# Reshaping a minibinder against a dienelactone hydrolase domain protein

The target was a dienelactone hydrolase domain-containing protein from Alphaproteobacteria.

Target sequence: MQEEEITIETNDGLLDCRLFINKNKNTPSIIFYMDAPAIREELRIMCRRLCKNGYNVVLPNLFYRVGTEGNYPFNQGSYKTQKKELKKMITTMNNTTNSMITKDTKFILDYIENNFPNNKNIGIVGYCMSGRFVVTCGAIYPEKISAIASFYGVDIFTNKSDSPHLLADKIKGELYLAFAEKDIWVPNKVLEKIKISFSNTYNKVTVETYKGTNHGFAFPSRHSYIEKAAEKHWENLILLFERNLKSLN

Starting binder sequence: MKQTALEFFAENAQEEWEDTSEHPDDELDLDDFDDDQIMELVMRLADNADENGGLSDEEIKEVIDFIKYKRPGKNDEDFLQDIKELLEEFK

Computed backbone of the complex, before any changes:
């Protein structure tokens, strides 16, 4: 496995990405959409695990317009204990729109097409903040994105005009939406609306709740981490990618 | 009509109660929520406020008073102060 830093030029600037490259020529690609604390070693460890399971992985800095690792508008080391830094992180997240990320994703998809021979079926995964991003991108690029996973994804159903649920019928890839059993960010009423919104689509959709979990259960650094649930999420994620990215059909 | 900060907080607390309580038909009892659950409800309010013009001093006071009144057995001064300081960042 090779790791490499690259820069992709977008209309908005220089998008820094980390690549996790498998040596097999026929390796399919995954784009990993970060959570709100942004680029850090924990995400790189997760990307290495995906790469070891037979994928090339692109980890884009979704906040590249405003900073890079160690130099974001919020302090990555203290947002859990300093309310001012937490507010700055939330504002950074809320200023990053679905439209911005879909534009960035076009350039990432173009990079994959130009640099990896197996590029017709791309997988995407997002956590928390990136739930809205991966669902939106799956709808905007239905011919390229064949597998979409969201774990405790936020804002998949909102009252806003850019709410991802409004694009449900545009998604052609297999959609896997996993939620924590206890998640104030995704109240039961919102989860019910998500189930309805995706229940009559043409594609395969799974909406699953992980018993005994809270928001963030897949991340070892989080108080809510549960090893059994995190390993279940890995199993389900890898199976999703295997059937959609490694299949000849 | 715009939902007030207190209405937003109370509605989310009620939905969490209905989802998690062993006795959801009983009156909402914030004393059955641990500090992490209360802080998650506060964080949801803060995120909503960030997108909707921030919180006023009066709105912050209303939410703090609601938690104080509805959670009399578990709150302490340090916890309530943490909540207040967090919400003040979203004014």
């Amino acid at each position: 496995m090779q790791e490499e830093e690259i820069t992709i030029e977008t209309n908005d600037g220089l998008l820094d990405c980390r690549l996790f490259i498998n040596k097999n020529k026929n390796t399919p690609s995954i784009i990993f959409y970060m959570d709100a604390p942004a680029i850090r070693e924990e995400l790189r460890i997760m990307c290495r695990r995906l790469c070891k399971n037979g994928y090339n992985v692109v980890l884009p800095n979704l906040f590249y317009r405003v900073g890079t690792e160690g130099n974001y508008p919020f302090n990555q080391g203290s947002y859990k204990t300093q309310k001012k830094e937490l507010k700055k992180m939330i504002t950074t997240m809320n200023n990053t729109t679905n439209s911005m990320i879909t534009k960035d994703t076009k350039f990432i998809l173009d990079y994959i097409e130009n640099n990896f021979p197996n590029n017709k079926n791309i997988g995407i995964v997002g956590y928390c903040m990136s739930g809205r991003f991966v669902v939106t991108c799956g709808a905007i690029y239905p011919e390229k994105i064949s597998a979409i996973a969201s774990f405790y994804g936020v804002d998949i159903f909102t009252n806003k005009s850019d709410s991802p649920h409004l694009l449900a019928d545009k998604i052609k890839g297999e959609l896997y939406l996993a939620f924590a059993e206890k998640d104030i960010w995704v109240p039961n009423k919102v989860l019910e609306k998500i189930k309805i919104s995706f229940s009559n689509t043409y594609n395969k959709v799974t909406v699953e709740t992980y018993k005994g979990t809270n928001h963030g259960f897949a991340f070892p650094s989080r108080h809510s981490y549960i090893e059994k649930a995190a390993e279940k999420h890995w199993e389900n994620l890898i199976l999703l990618f295997e059937r959609n990215l490694k299949s000849l059909n | 009509m715009k939902q007030t900060a207190l209405e937003f907080f109370a509605e989310n607390a009620q939905e969490e109660w209905e989802d998690t309580s062993e006795h959801p038909d009983d009156e909402l009892d914030l004393d059955d929520f641990d500090d992490d659950q209360i802080m998650e409800l506060v964080m949801r309010l803060a995120d909503n406020a960030d997108e909707n013009g921030g919180l006023s001093d009066e709105e912050i006071k209303e939410v703090i008073d609601f938690i104080k009144y509805k959670r009399p057995g578990k709150n302490d001064e340090d916890f309530l102060q943490d909540i207040k300081e967090l919400l003040e960042e979203f004014k």

No affinity measurements stand behind what follows: the structures and binding outcomes are all predictions.

## Helix 2 beside the target's tryptophan loop

The first variant carried R44K, in the binder's second helix, where the arginine had rested against the target's W185. This change was predicted to be highly beneficial for binding, and the variant became the reference, the design on which further changes were built and judged.

The lysine kept the contact with W185, packed against the target's I184 and formed a hydrogen bond to that residue's backbone. In helix 1, the salt bridge to the target's K189 passed from binder E15 to E18. Since arginine and lysine are both positive, the likely advantage was shape: a compact amine may reach the loop's backbone more easily than a broad guanidinium group.

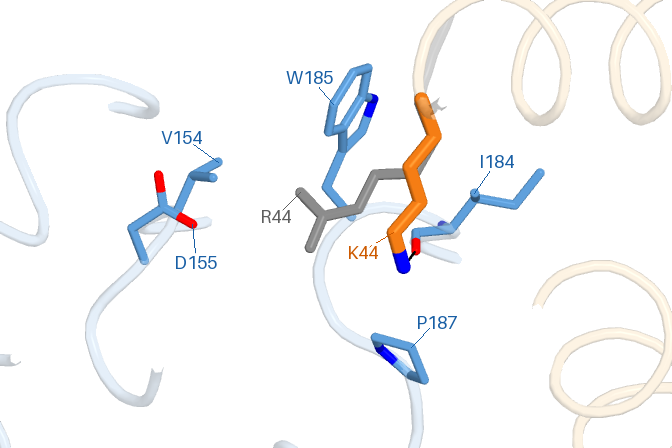
R44K beside target I184, W185 and P187, with the old side chain in gray, the new one in orange and target residues in blue. In every panel, a dashed line is a polar contact in that particular model; only those that persist from model to model count as bonds in the text.

## The flanking helices, 1 and 4

E89W replaced a helix 4 glutamate that lay against three target lysines, K83, K84 and K87. With it installed, the design was predicted to be a far inferior binder, and the change was dropped. The variant could not be placed reliably on the target, so its new contacts were unknown. An acid complements a cluster of lysines, and tryptophan probably gave up that attraction.

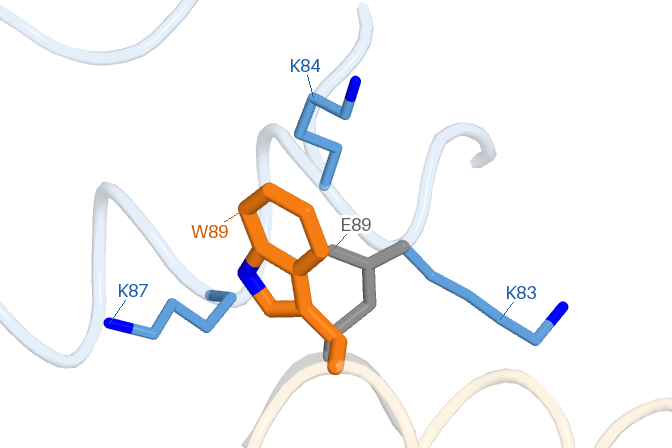
E89W, overlaid on the reference pose, with target K83, K84 and K87.

Next door, F90W enlarged a binder phenylalanine that packed against the target's K87 and I90. The F90W variant was predicted to bind much worse and was set aside. No dependable complex emerged. Phenylalanine suits the nonpolar surface formed by an isoleucine and a lysine's carbon chain, and the larger indole may not have fitted there.

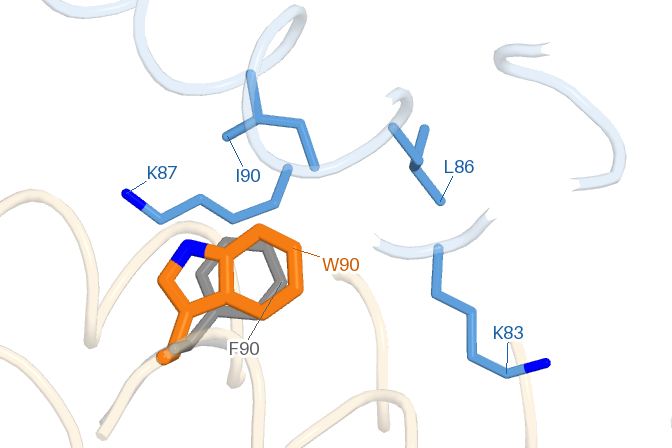
F90W, overlaid on the reference pose, with target K83, L86, K87 and I90.

E89D shortened the glutamate facing the target's K83, K84 and K87 by one carbon. Carrying it, the binder was expected to bind far worse than the reference, which stayed in place. Its position on the target was uncertain. Because the negative charge was preserved, the result suggested that reach mattered too, with glutamate long enough to lie along the lysines.

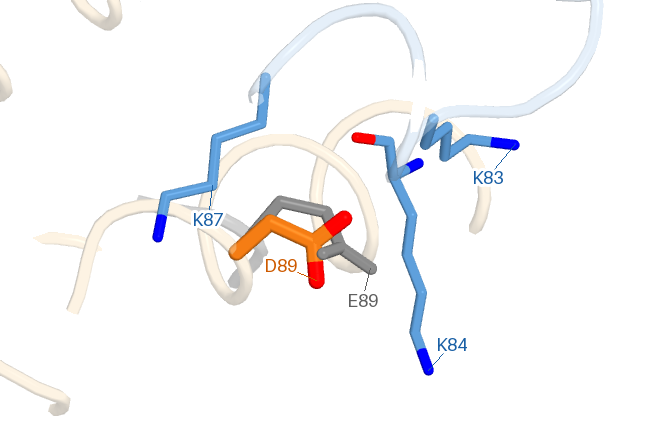
E89D with target K83, K84 and K87.

In helix 1, D19S replaced an aspartate that sat against the target's N188 and hydrogen-bonded to both its backbone and its side chain. What this produced was much weaker predicted binding, so D19 stayed. There was no trustworthy pose to inspect, but a short, neutral hydroxyl probably could not reproduce the bonds made by a carboxylate's two oxygens.

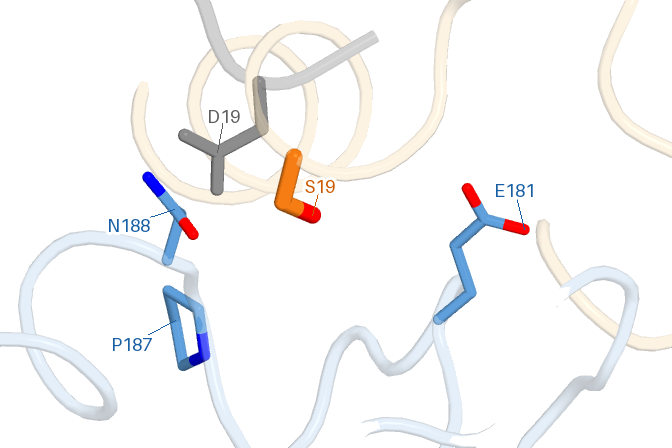
D19S with target E181, P187 and N188.

E18P and D50N came together. Binder E18 had formed a salt bridge with the target's K189. D50, in helix 2, had paired with target K87, packed against I90 and T91, and hydrogen-bonded to T91 and N94. The pair was predicted to be severely detrimental to binding and was discarded.

No clear binding arrangement remained. Proline can disrupt a helix, and asparagine lacks the charge needed for a salt bridge, so either change could have been responsible.

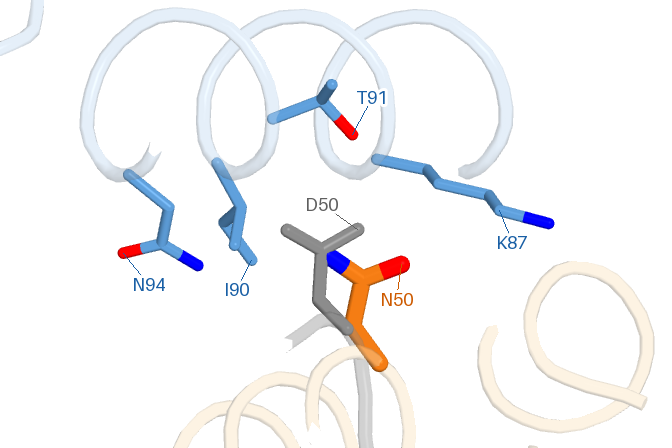
D50N with target K87, I90, T91 and N94.

Another variant combined D19N, at the aspartate bonded to the target's N188, with F90Y, at the ring resting on target K87 and I90. With both installed, the design was computed to be a much poorer binder, and neither was kept. Its docking was unresolved. One change removed a charge and the other added a hydroxyl at a nonpolar contact, but this variant could not separate their effects.

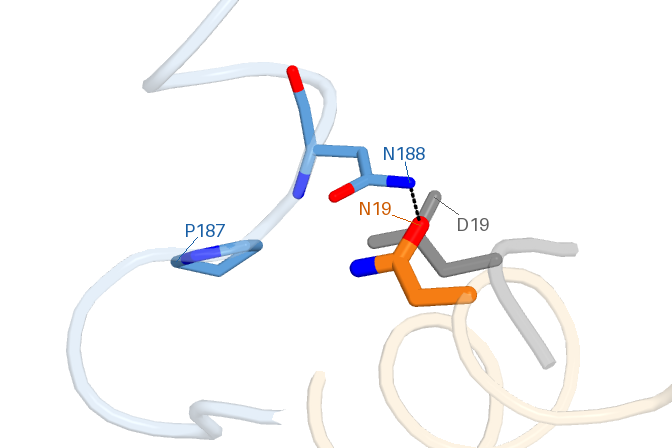
D19N with target P187 and N188.

E85D and L86A shortened two neighbors in the binder's helix 4, both of which touched the target's K83. This variant was predicted to bind far less well, leaving the reference unchanged. It gave no reliable view of the interface. The shorter side chains may have withdrawn support from the lysine, though the loss could not be assigned to either alone.

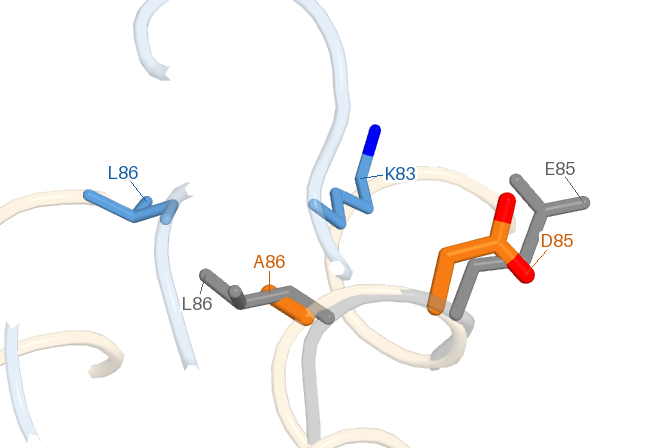
Binder changes L86A and E85D, overlaid on the reference pose, with the target's K83 and L86.

F90Y then appeared alone, adding a hydroxyl to the ring that met target K87 and I90. Carrying it, the binder was predicted to bind much worse than the reference, and F90 was retained. The modelling did not settle on a pose. Tyrosine and tryptophan both add size and a polar group, so this site seemed to want a compact, wholly nonpolar ring. F90Y was also sufficient to explain the earlier result with D19N, leaving that change's own effect unknown.

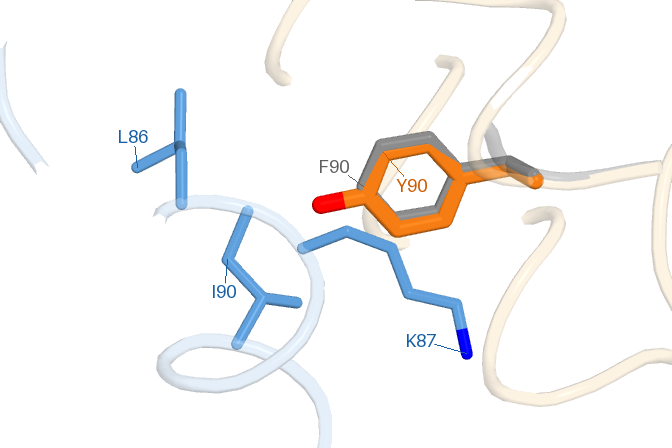
F90Y, overlaid on the reference pose, with target L86, K87 and I90.

## Helix 2 and the target's helical face

M43E put an acid in place of a binder methionine that nestled against the target's L86 and W185. The result was far weaker computed binding, and the methionine stayed. Although the new contacts could not be established, burying a charge between leucine and tryptophan would probably strip away its water without offering a partner in return.

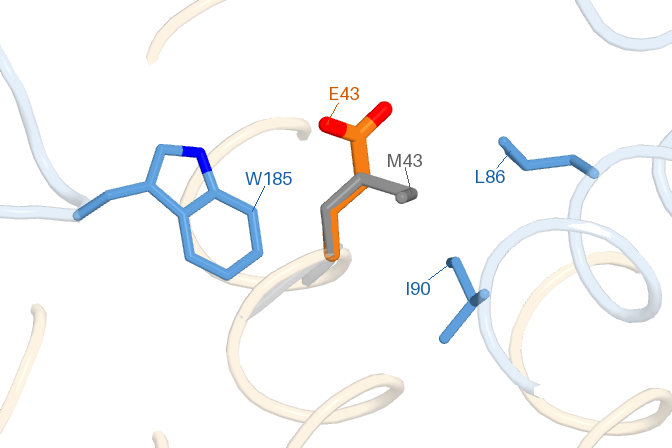
M43E, overlaid on the reference pose, with target L86, I90 and W185.

One turn along the helix, D47V replaced an aspartate that hydrogen-bonded to the target's N94 and touched W185. Applied to this binder, it was predicted to benefit binding, and it joined R44K in a new reference.

Valine packed against target I90, M93 and W185, while a backbone hydrogen bond maintained the link to N94. Binder E40 lost a hydrogen bond to W185. The surroundings of position 47 were largely hydrophobic, so exchanging a charge for a small nonpolar side chain probably outweighed that loss.

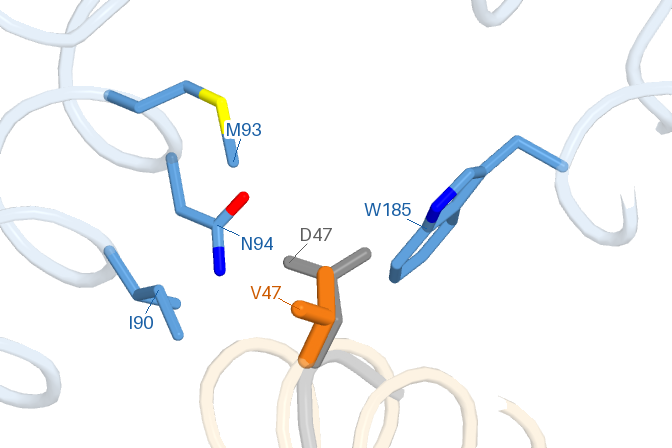
D47V with target I90, M93, N94 and W185.

M43Q and D50A altered the same face of helix 2. The methionine had contacted target L86 and W185, while the aspartate had a salt bridge to K87, hydrogen bonds to T91 and N94, and packing against I90 and T91. With both installed, the design was expected to be a greatly inferior binder, and it went no further.

No convincing pose was found. Glutamine brought polarity to a greasy patch, and alanine could make none of the aspartate's side-chain bonds. Both were plausible causes.

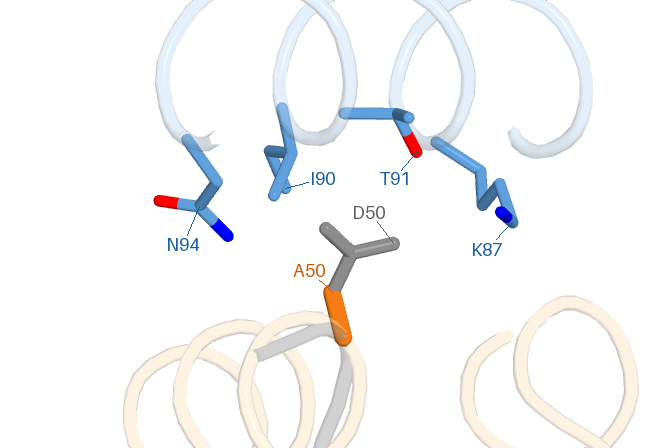
D50A, overlaid on the reference pose, with target K87, I90, T91 and N94.

## The rim and the outer surface

D19G removed the helix 1 side chain that bonded to the target's N188. The D19G variant was predicted to bind worse and was not adopted. Only a backbone hydrogen bond to N188 remained at this position, consistent with the carboxylate being useful. The contacts did not explain why glycine cost less than serine had.

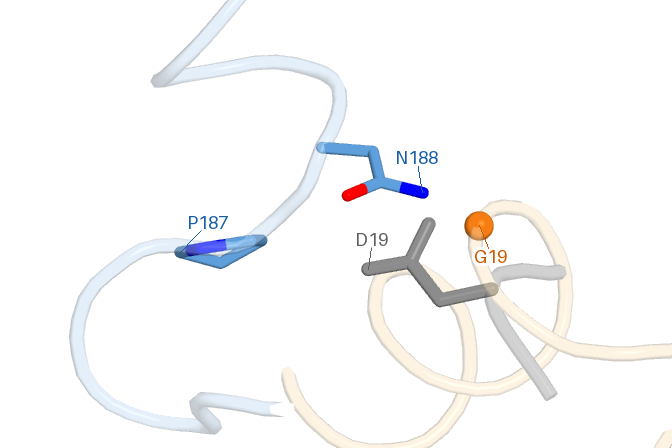
D19G with target P187 and N188.

N75D, in a binder loop, and E88K, in helix 4, changed residues with no lasting contact with the target. Carrying both, the binder was predicted to bind much like the reference, which was kept. Neither new residue engaged the target, probably explaining the tolerance, although binder K44 lost its packing against target I184.

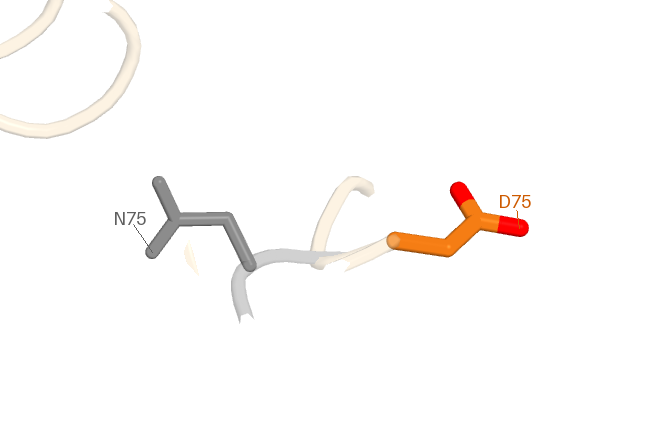
N75D, with the reference binder overlaid on the variant's pose and no target residue near enough to draw.

E16Y and Q37T were paired next. In helix 1, E16 had only grazed the target's I184, and in helix 2, Q37 had made no consistent contact. Together they produced tighter predicted binding, and both entered the reference alongside R44K and D47V.

The tyrosine lay against target K182 and I184, and the threonine just brushed I184. Binder E40 also packed against target W185 and regained its hydrogen bond to it. An aromatic ring covering the loop's nonpolar atoms was a plausible source of the gain, but neither change was tested alone.

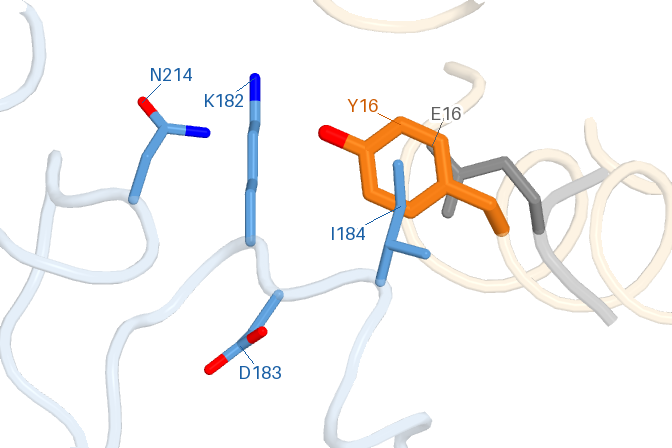
E16Y with target K182, D183, I184 and N214.

E51K reversed the charge of a helix 2 glutamate that touched the target's N94 and formed a salt bridge with K160. The change was predicted to be roughly neutral for binding and was not carried forward. Lysine still touched N94 but paired with target D155 instead. With both charges available nearby, one salt bridge apparently substituted for the other.

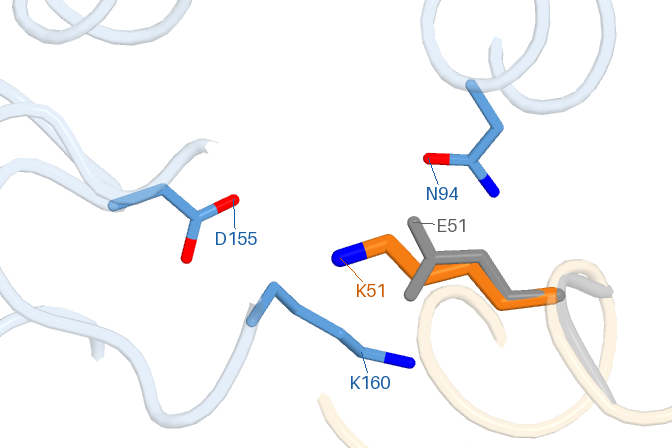
E51K with target N94, D155 and K160.

Q14R in helix 1 and I60V in helix 3 replaced residues that had no regular contact with the target. With these installed, the design was computed to be an about equivalent binder, and the reference stood. Both new side chains also stayed clear of the interface, the likely reason so little changed.

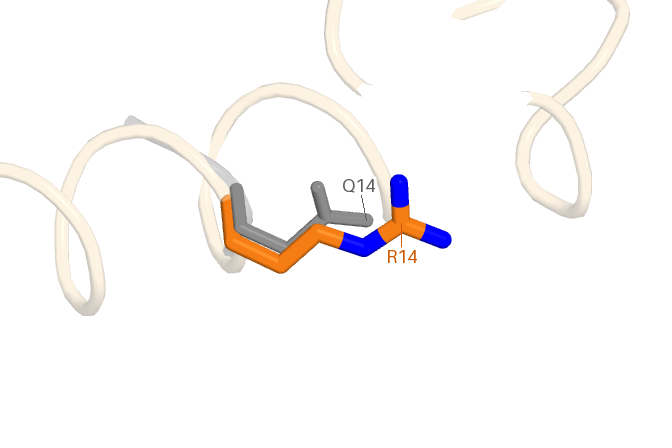
Q14R, with no target residue near enough to draw.

Y16F removed the hydroxyl from the binder tyrosine lying against target K182 and I184. The Y16F variant was predicted to bind about as well, and the reference kept its tyrosine. Phenylalanine made the same contacts, suggesting that the ring did the packing and the hydroxyl added little.

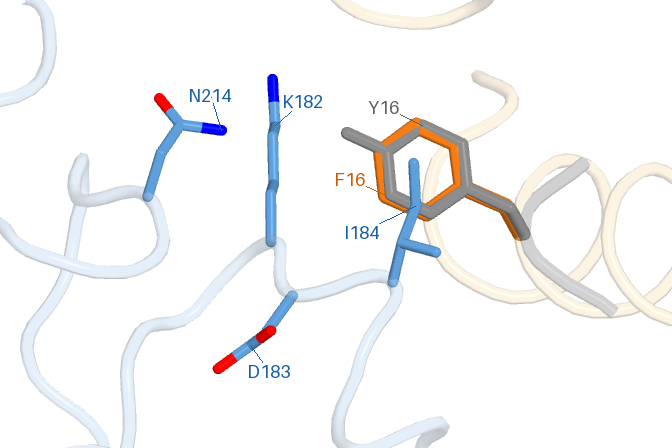
Y16F with target K182, D183, I184 and N214.

## The whole interface

The best design overall carried R44K, D47V, E16Y and Q37T. It had a confidently modelled interface and was predicted to bind far better than the starting binder.

Final binder sequence: MKQTALEFFAENAQEYWEDTSEHPDDELDLDDFDDDTIMELVMKLAVNADENGGLSDEEIKEVIDFIKYKRPGKNDEDFLQDIKELLEEFK

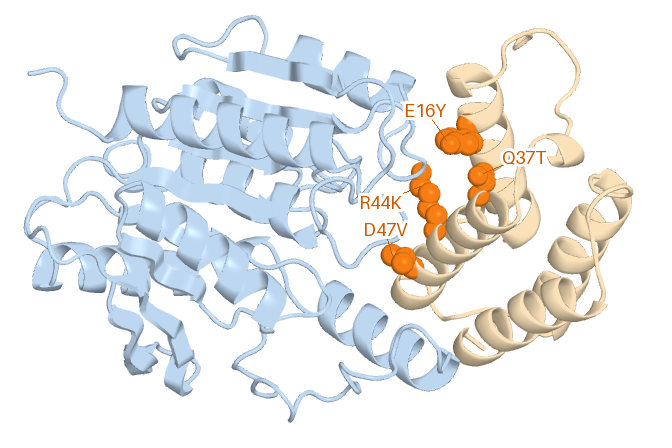
The final complex, with the target in pale blue, the binder in pale orange and the side chains that differ from the start as orange spheres.

At the center, the predictions favor nonpolar side chains on helix 2, with M43 and V47 covering the target's L86, I90, M93 and W185. Acids at either position fared worse. Beside them, lysine is preferred to arginine at binder position 44, where it reaches the backbone of target I184. Binder position 16 accepts either tyrosine or phenylalanine against target K182 and I184, though the gain from a ring was seen only together with T37.

Around that center, the predictions favor well-placed acids: binder D19 at target N188, and a full-length glutamate at binder position 89 along target K83, K84 and K87. Binder position 90 is best left as phenylalanine. The binder's E18, D50, E85 and L86 also look worth preserving, although they were changed only in pairs. Position 51 takes either charge, and positions 14, 60, 75 and 88 tolerated the changes tried.

The changes to avoid, on these predictions, are those that put an acid in the hydrophobic center, enlarge the ring at binder position 90, or trim the acids at 19 and 89, even when the substitution looks conservative.